# Refining a minibinder against a Myxococcia response regulator

A histidine stands out from one helix of this target, a response regulator from Myxococcia (the sequence may represent just one domain of the protein). Its ring can both pack against other side chains and form hydrogen bonds. Around it lie a nonpolar patch and a rim of glutamates and arginines.

Target sequence: MPTTSDSSCSVLVVEDAVSAGSTLARLLREDGYEVEVVLDGEAAMHRLARAPTPDVLVTDYRLPRADGLEVATFGRRLHPDLGVVMVTSYPEVIARIAPRADVPTVMLSKPLIYAELTRVLEAMSARLLAPA

Starting binder, a 70-residue minibinder: SDAEIAFFIRYLAIVVRYLARLKETDPEEWRDSRRDLLPILRRYRRELRENGADPKFIRAVERLIREVEQ

Backbone model:
């Protein structure tokens, strides 16, 4: 994918609250991200199997089923460089079942603070757009 | 490992089931999704064959491919 103009980063948001997902998508698009929102893990897995591949997955981690972890695991099997942001009320517990160090995964706590998310996305975007 | 293969096939089956529902509710999305999913399934079948995976896994992926092709 060419990046000869301004950089862009595609983000897939998994958010079952429609208004929250729409608000987040609008804010991220205003900051230059390409954003799609899906409402559940099955839709997310389906989207991750479609081209073009999102650069970053932003998903809630839901206990006890851990649907966000399943989505992230599936997505990384298809796309090893997929960035993952997991949003959870229990970031300390989830961090102990830790993503691999060689693939970016960041845990953010609820309630999601937009500035924290964008700081993470900027770091992930810089890494994804760097030359191989 | 066989456990990792079984796990990934289960997720692929979830995506295939999701695709089947799209056929009735959104045929254009179904066609686009099918076009993207078939190469993924076929590439994985090839990977399993090349790595000498238990034939039961290859047959499971072949079943998924047939479901998507219909």

The histidine is the target's H46, on a helix that also carries E42, A43, M45 and A49 and leads into a loop holding R50 and A51. A neighbouring target helix supplies E70, T73, F74, R77 and L78. The binder lays its first and second helices across this surface.

Every structure here is computed, and every change in binding reflects how a structure prediction model rates the interface, not a measurement. Each round makes one replacement in the best design so far and compares the result with that design.

## The face around the target's F74

Round 1 makes Y44V in the second helix of the starting binder, where the tyrosine lies against the target's R77. The variant is expected to be a weaker binder, and Y44 stays.

The model finds no reliable placement for this variant, so there are no new contacts to read. An aromatic ring offers a broad surface to an arginine, and valine is probably too short to do the same. Valine is also less comfortable in a helix.

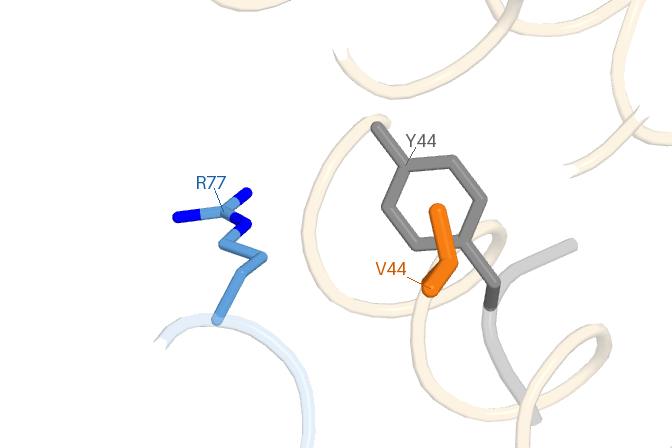
Y44V beside the target's R77, with the old side chain in gray, the new one in orange and target residues in blue. Each close-up shows one of several predicted models, with close polar atoms joined by dashes; the description keeps to bonds found in a majority of the models.

Round 2 makes Y11L in the binder's first helix. The tyrosine sits among the target's M45, E70 and F74. Predicted binding is much stronger, and the variant becomes the best design so far.

Leucine keeps the same partners, but the packing nearby shifts. The binder's I14 now reaches the target's M45, while its F8 leaves the target's L78 and its V15 leaves H46. A plausible reading is that a smaller, wholly nonpolar side chain fits better between methionine and phenylalanine, letting the helix settle with no hydroxyl to accommodate.

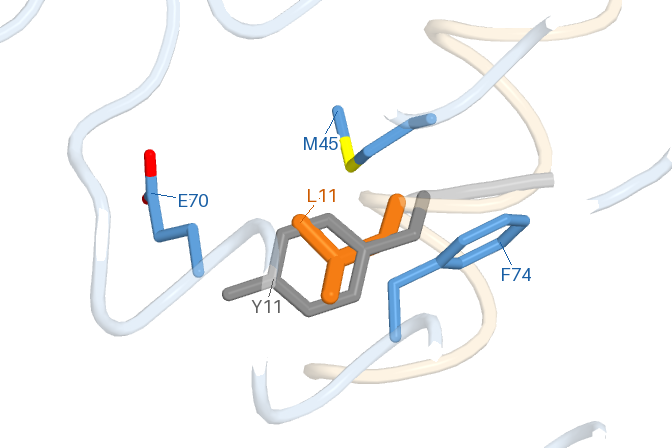
Y11L with the target's M45, E70 and F74.

## The target's H46 and the loop beyond it

Round 3 tries Y18D, further along the binder's first helix, where the ring covers the target's E42, A43 and H46. By the model, this design is far less likely to bind, so the tyrosine is kept.

No dependable complex emerges. The likeliest cost is the loss of the ring, since aspartate is too small to span that stretch of the target's helix. A negative charge near E42 may add to the penalty.

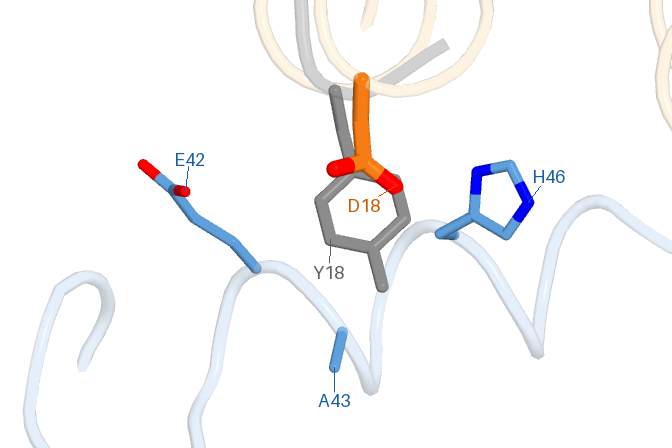
Y18D with the target's E42, A43 and H46.

Round 4 turns to the binder's second helix with D36V. The aspartate rests against the target's R50, forms a salt bridge with it, and hydrogen bonds to the backbone of A51. The predicted effect is strongly negative, and D36 remains.

Here too the model cannot place the binder with confidence. Valine can form neither a salt bridge nor a side-chain hydrogen bond, so the design presumably loses a closely fitted polar hold on the loop.

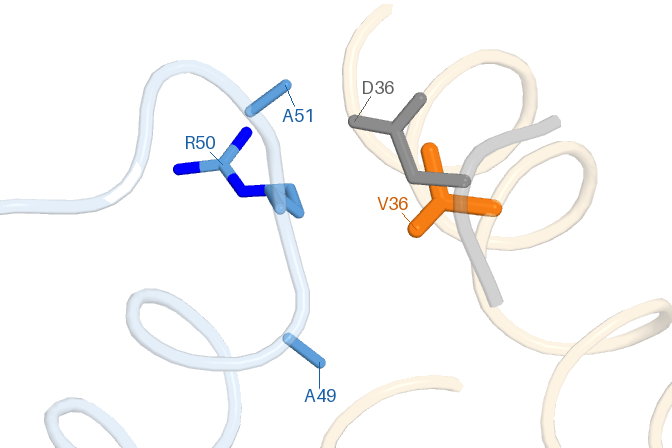
D36V with the target's A49, R50 and A51.

Round 5 makes S33E, one turn earlier in the same helix. The serine nestles against the target's H46 and hydrogen bonds to it. The modelled interaction gets much weaker, and the replacement is dropped.

The variant has no trustworthy pose, which leaves the cause uncertain. An acid near the target's R50 might look attractive, but serine works at very short range. A long, charged side chain may simply not fit in the space beside the histidine.

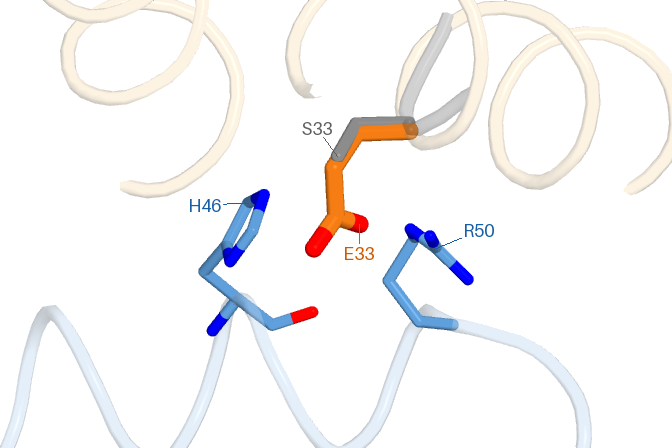
S33E, with the variant laid onto the earlier design's pose, beside the target's H46 and R50.

## Along the binder's first helix

Round 6 tries F8L. In the best design so far, this phenylalanine leans on the target's F74 and R77. Predicted binding is weaker, so F8 stays.

Leucine still meets R77 but no longer reaches F74, which suggests that the ring's extra reach matters. The same exchange of an aromatic residue for leucine preserved the partners of position 11. Whether a smaller side chain suits a position seems to depend on the gap it has to fill.

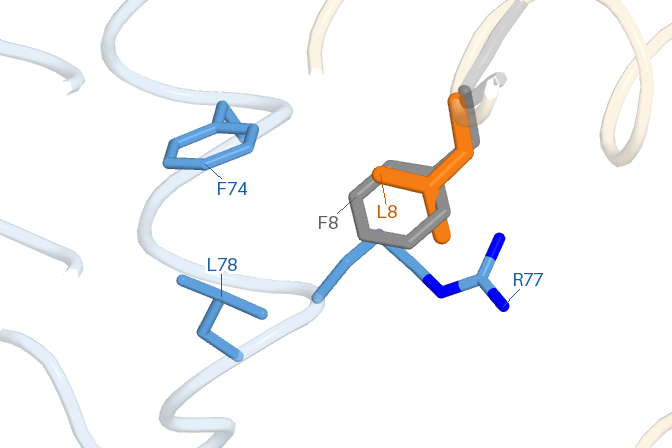
F8L with the target's F74, R77 and L78.

Round 7 reverses a charge with R21E. The binder's arginine forms a salt bridge with the target's E42. This variant is expected to be a stronger binder, and it joins Y11L in the best design so far.

The glutamate makes no lasting contact with the target, so the contacts do not explain the gain. One possibility is that it eases repulsion within the arginine-rich binder. Exposed salt bridges often contribute little, because water already satisfies both charges.

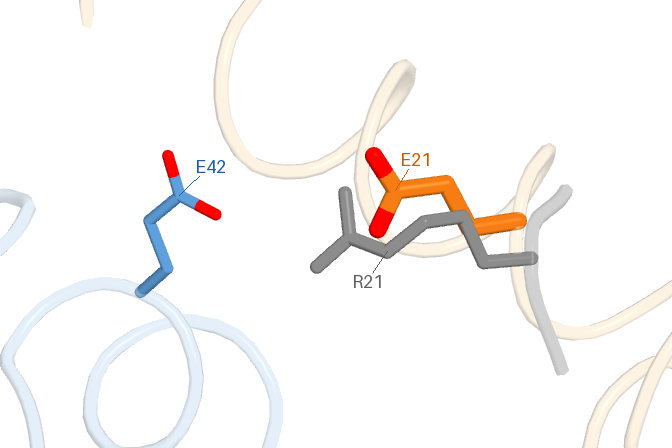
R21E beside the target's E42.

Round 8 makes L19H, at a binder position where leucine has no consistent contact with the target. By the model, the new design is much more likely to bind. It is carried forward and now holds Y11L+R21E+L19H.

The new histidine only grazes the target's H46, but the surroundings rearrange. The binder's V15 regains its packing on H46, while its L22 and E29 lose theirs. S33 also stops packing there, though it keeps its hydrogen bond. The gain may come from a better seating of the binder around H46, since the light direct contact hardly accounts for it.

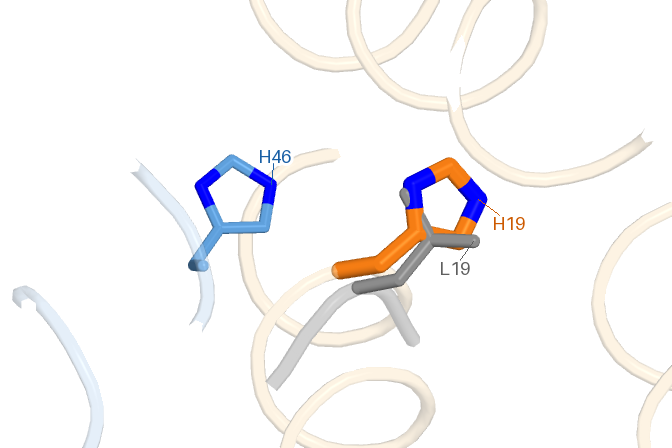
L19H beside the target's H46.

## The margins of the site and the target's acidic residues

Round 9 makes L37M in the binder's second helix, where leucine just brushes the target's A49. Predicted binding is essentially unchanged, and L37 is retained.

Methionine lightly touches both H46 and A49, and the binder's D36 picks up packing against the target's A51. The two side chains are nonpolar and similar in size, and such glancing contacts probably bury too little surface to matter.

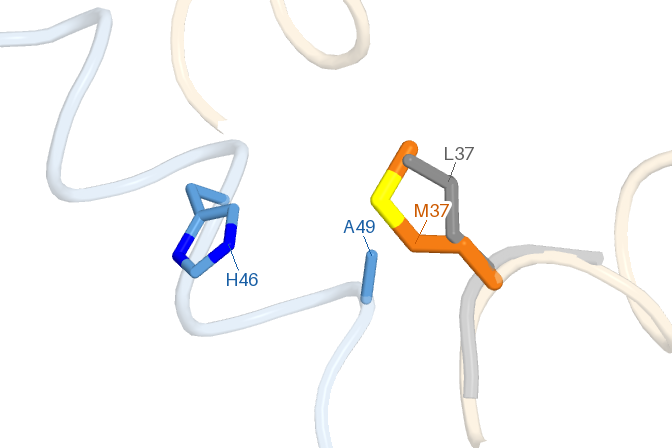
L37M with the target's H46 and A49.

Round 10 tries R10K in the binder's first helix, where arginine forms a salt bridge with the target's E70. The predicted effect is neutral, so the best design so far keeps its arginine.

Lysine makes the same bridge. Either long, positive side chain appears to serve, although this comparison cannot tell us how much the bridge itself is worth.

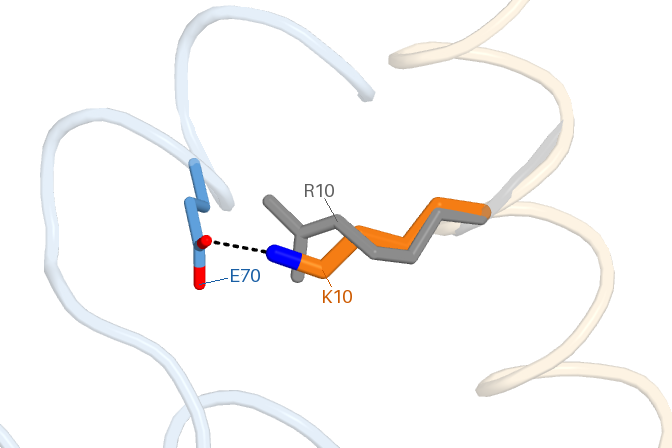
R10K beside the target's E70.

Round 11 makes Y18E, revisiting the binder tyrosine that lies over the target's E42, A43 and H46. The variant is expected to be a far weaker binder and is set aside.

Glutamate still lies against E42 and H46, but it misses A43 and brings its charge close to the like charge of E42. As with aspartate, lost ring surface and repulsion are both plausible causes, and these acidic variants cannot separate them.

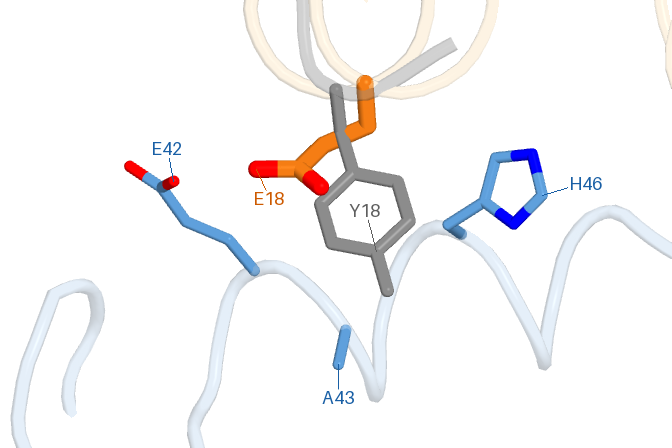
Y18E with the target's E42, A43 and H46.

Round 12 adds a hydroxyl with F7Y. The binder's phenylalanine rests on the target's E70 and T73. The modelled interaction stays about as strong, and F7 remains.

Tyrosine touches the same residues, only more lightly. This edge of the site probably has enough room and water access to tolerate the hydroxyl without rewarding it.

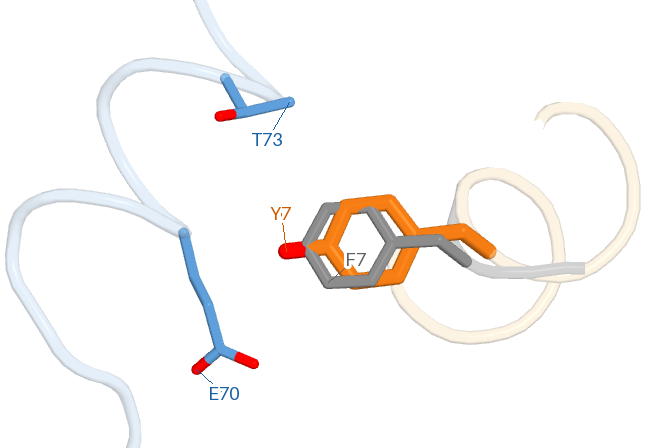
F7Y with the target's E70 and T73.

## The target's R50 and the helix leading to it

Round 13 makes D32E in the binder's second helix, where aspartate makes only faint contact with the target's R50. By the model, the variant is about as likely to bind as before, and it is not adopted.

The longer glutamate does form a salt bridge with R50. That arginine already pairs with the binder's E29 and D36, so a further acidic partner may have little to add.

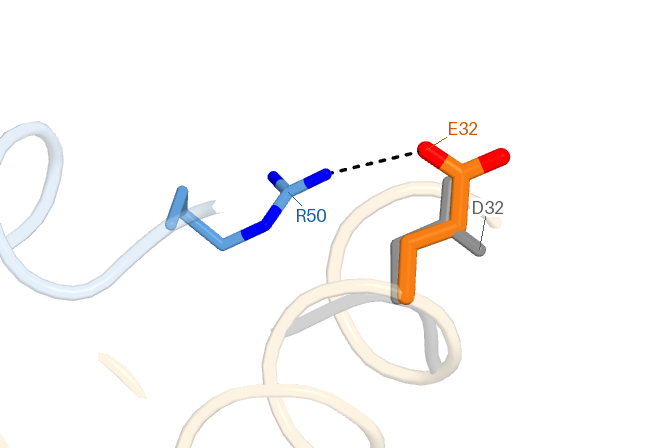
D32E beside the target's R50.

Round 14 applies the same lengthening one turn along, with D36E. This is the binder aspartate that lies against the target's R50, pairs with its charge and hydrogen bonds to the A51 backbone. Predicted binding is much weaker, so D36 stays.

The contacts give no clear reason. Glutamate keeps all those interactions and adds packing on A51, and the binder's R35 no longer sits near the like charge of R50. Taken with the valine result, this suggests that the position needs both the acidic group and aspartate's short reach. An extra methylene may preserve the contacts only at the price of strain.

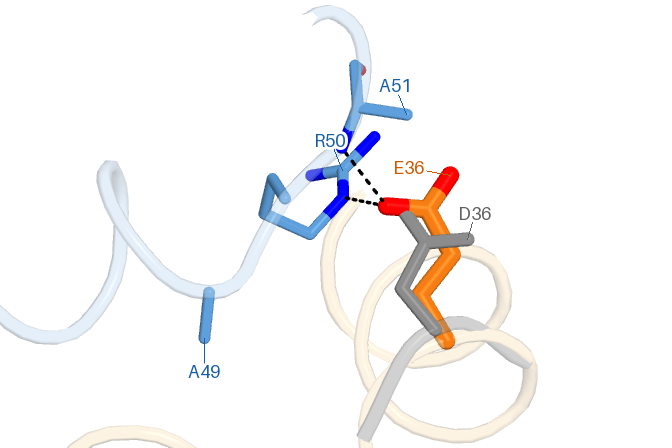
D36E with the target's A49, R50 and A51.

Round 15 tries D32L, putting a nonpolar side chain in place of the binder aspartate that skims the target's R50. The predicted effect is negligible, and D32 is kept.

Leucine lies against the arginine. Since aspartate, glutamate and leucine all fare alike, position 32 seems peripheral, with neither charge pairing nor packing making much difference.

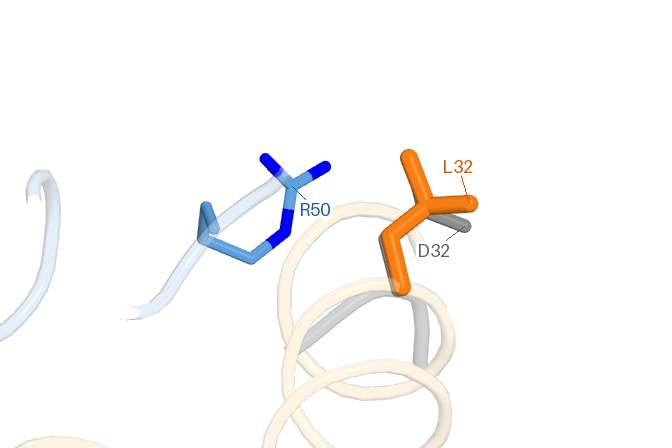
D32L beside the target's R50.

Round 16 makes Y18Q, replacing the binder's ring over the target's E42, A43 and H46 with a neutral amide. The modelled interaction gets far weaker, and the tyrosine stays.

Glutamine meets E42 and H46 but, like glutamate, misses A43. Because it is uncharged, repulsion from E42 cannot be the whole story at this position. All three replacements give up the broad aromatic ring, which is the likeliest shared cause.

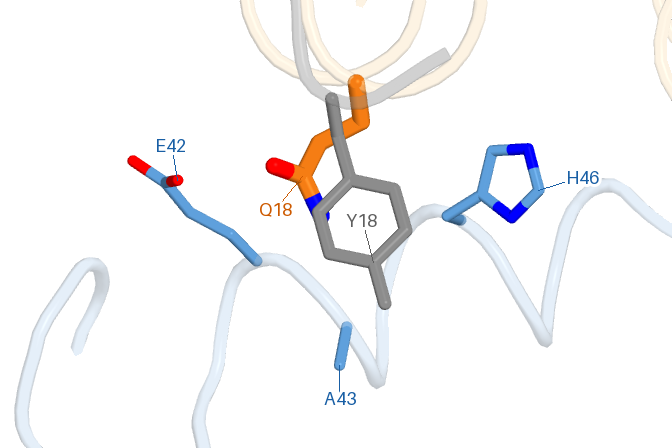
Y18Q with the target's E42, A43 and H46.

## The assembled interface

The best design overall is the one from round 8, Y11L+L19H+R21E. It is expected to be a much stronger binder than the starting design, and its interface is predicted with confidence.

Final sequence: SDAEIAFFIRLLAIVVRYHAELKETDPEEWRDSRRDLLPILRRYRRELRENGADPKFIRAVERLIREVEQ

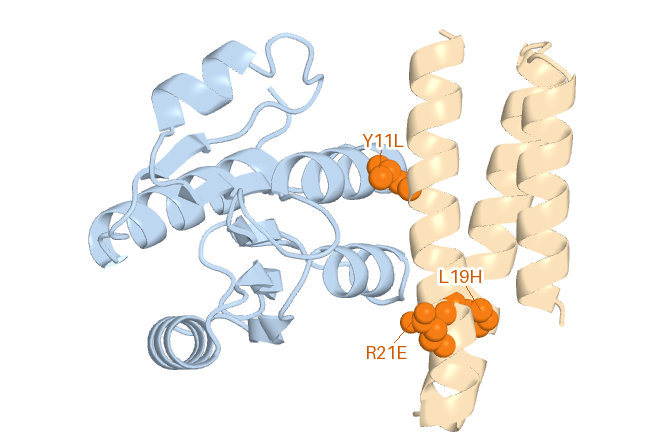
The whole final complex, with the target in pale blue, the binder in pale orange and the side chains that differ from the start as orange spheres.

## What this target wants from a binder

On the nonpolar patch around the target's M45 and F74, the predictions favor leucine over tyrosine at binder position 11, and phenylalanine over leucine at position 8, where the ring reaches F74. The binder's L12, I14 and V15 complete this surface, and its I40 covers the target's A49 and L78, though none of these was varied.

Around the target's H46, they favor tyrosine at binder position 18, a small hydrogen-bonding serine at 33, and histidine over leucine at 19. At the target's R50 and A51, they favor aspartate specifically at position 36.

The charged rim is more forgiving. The target's E70 accepts arginine or lysine at binder position 10, and positions 7, 32 and 37 tolerate the replacements tried. Glutamate is preferred to arginine at 21 despite the lost salt bridge, and in the final model the target's E42 pairs with the binder's R17.

The predictions argue against smaller polar or acidic side chains at 18, glutamate at 33, and either lengthening the acid at 36 or making it nonpolar. Valine at 44 is also disfavored, though it was tried only in the starting design, where Y44 lies against the target's R77. Throughout, the predictions appear to favor a side chain that fits its place over one that merely adds a contact.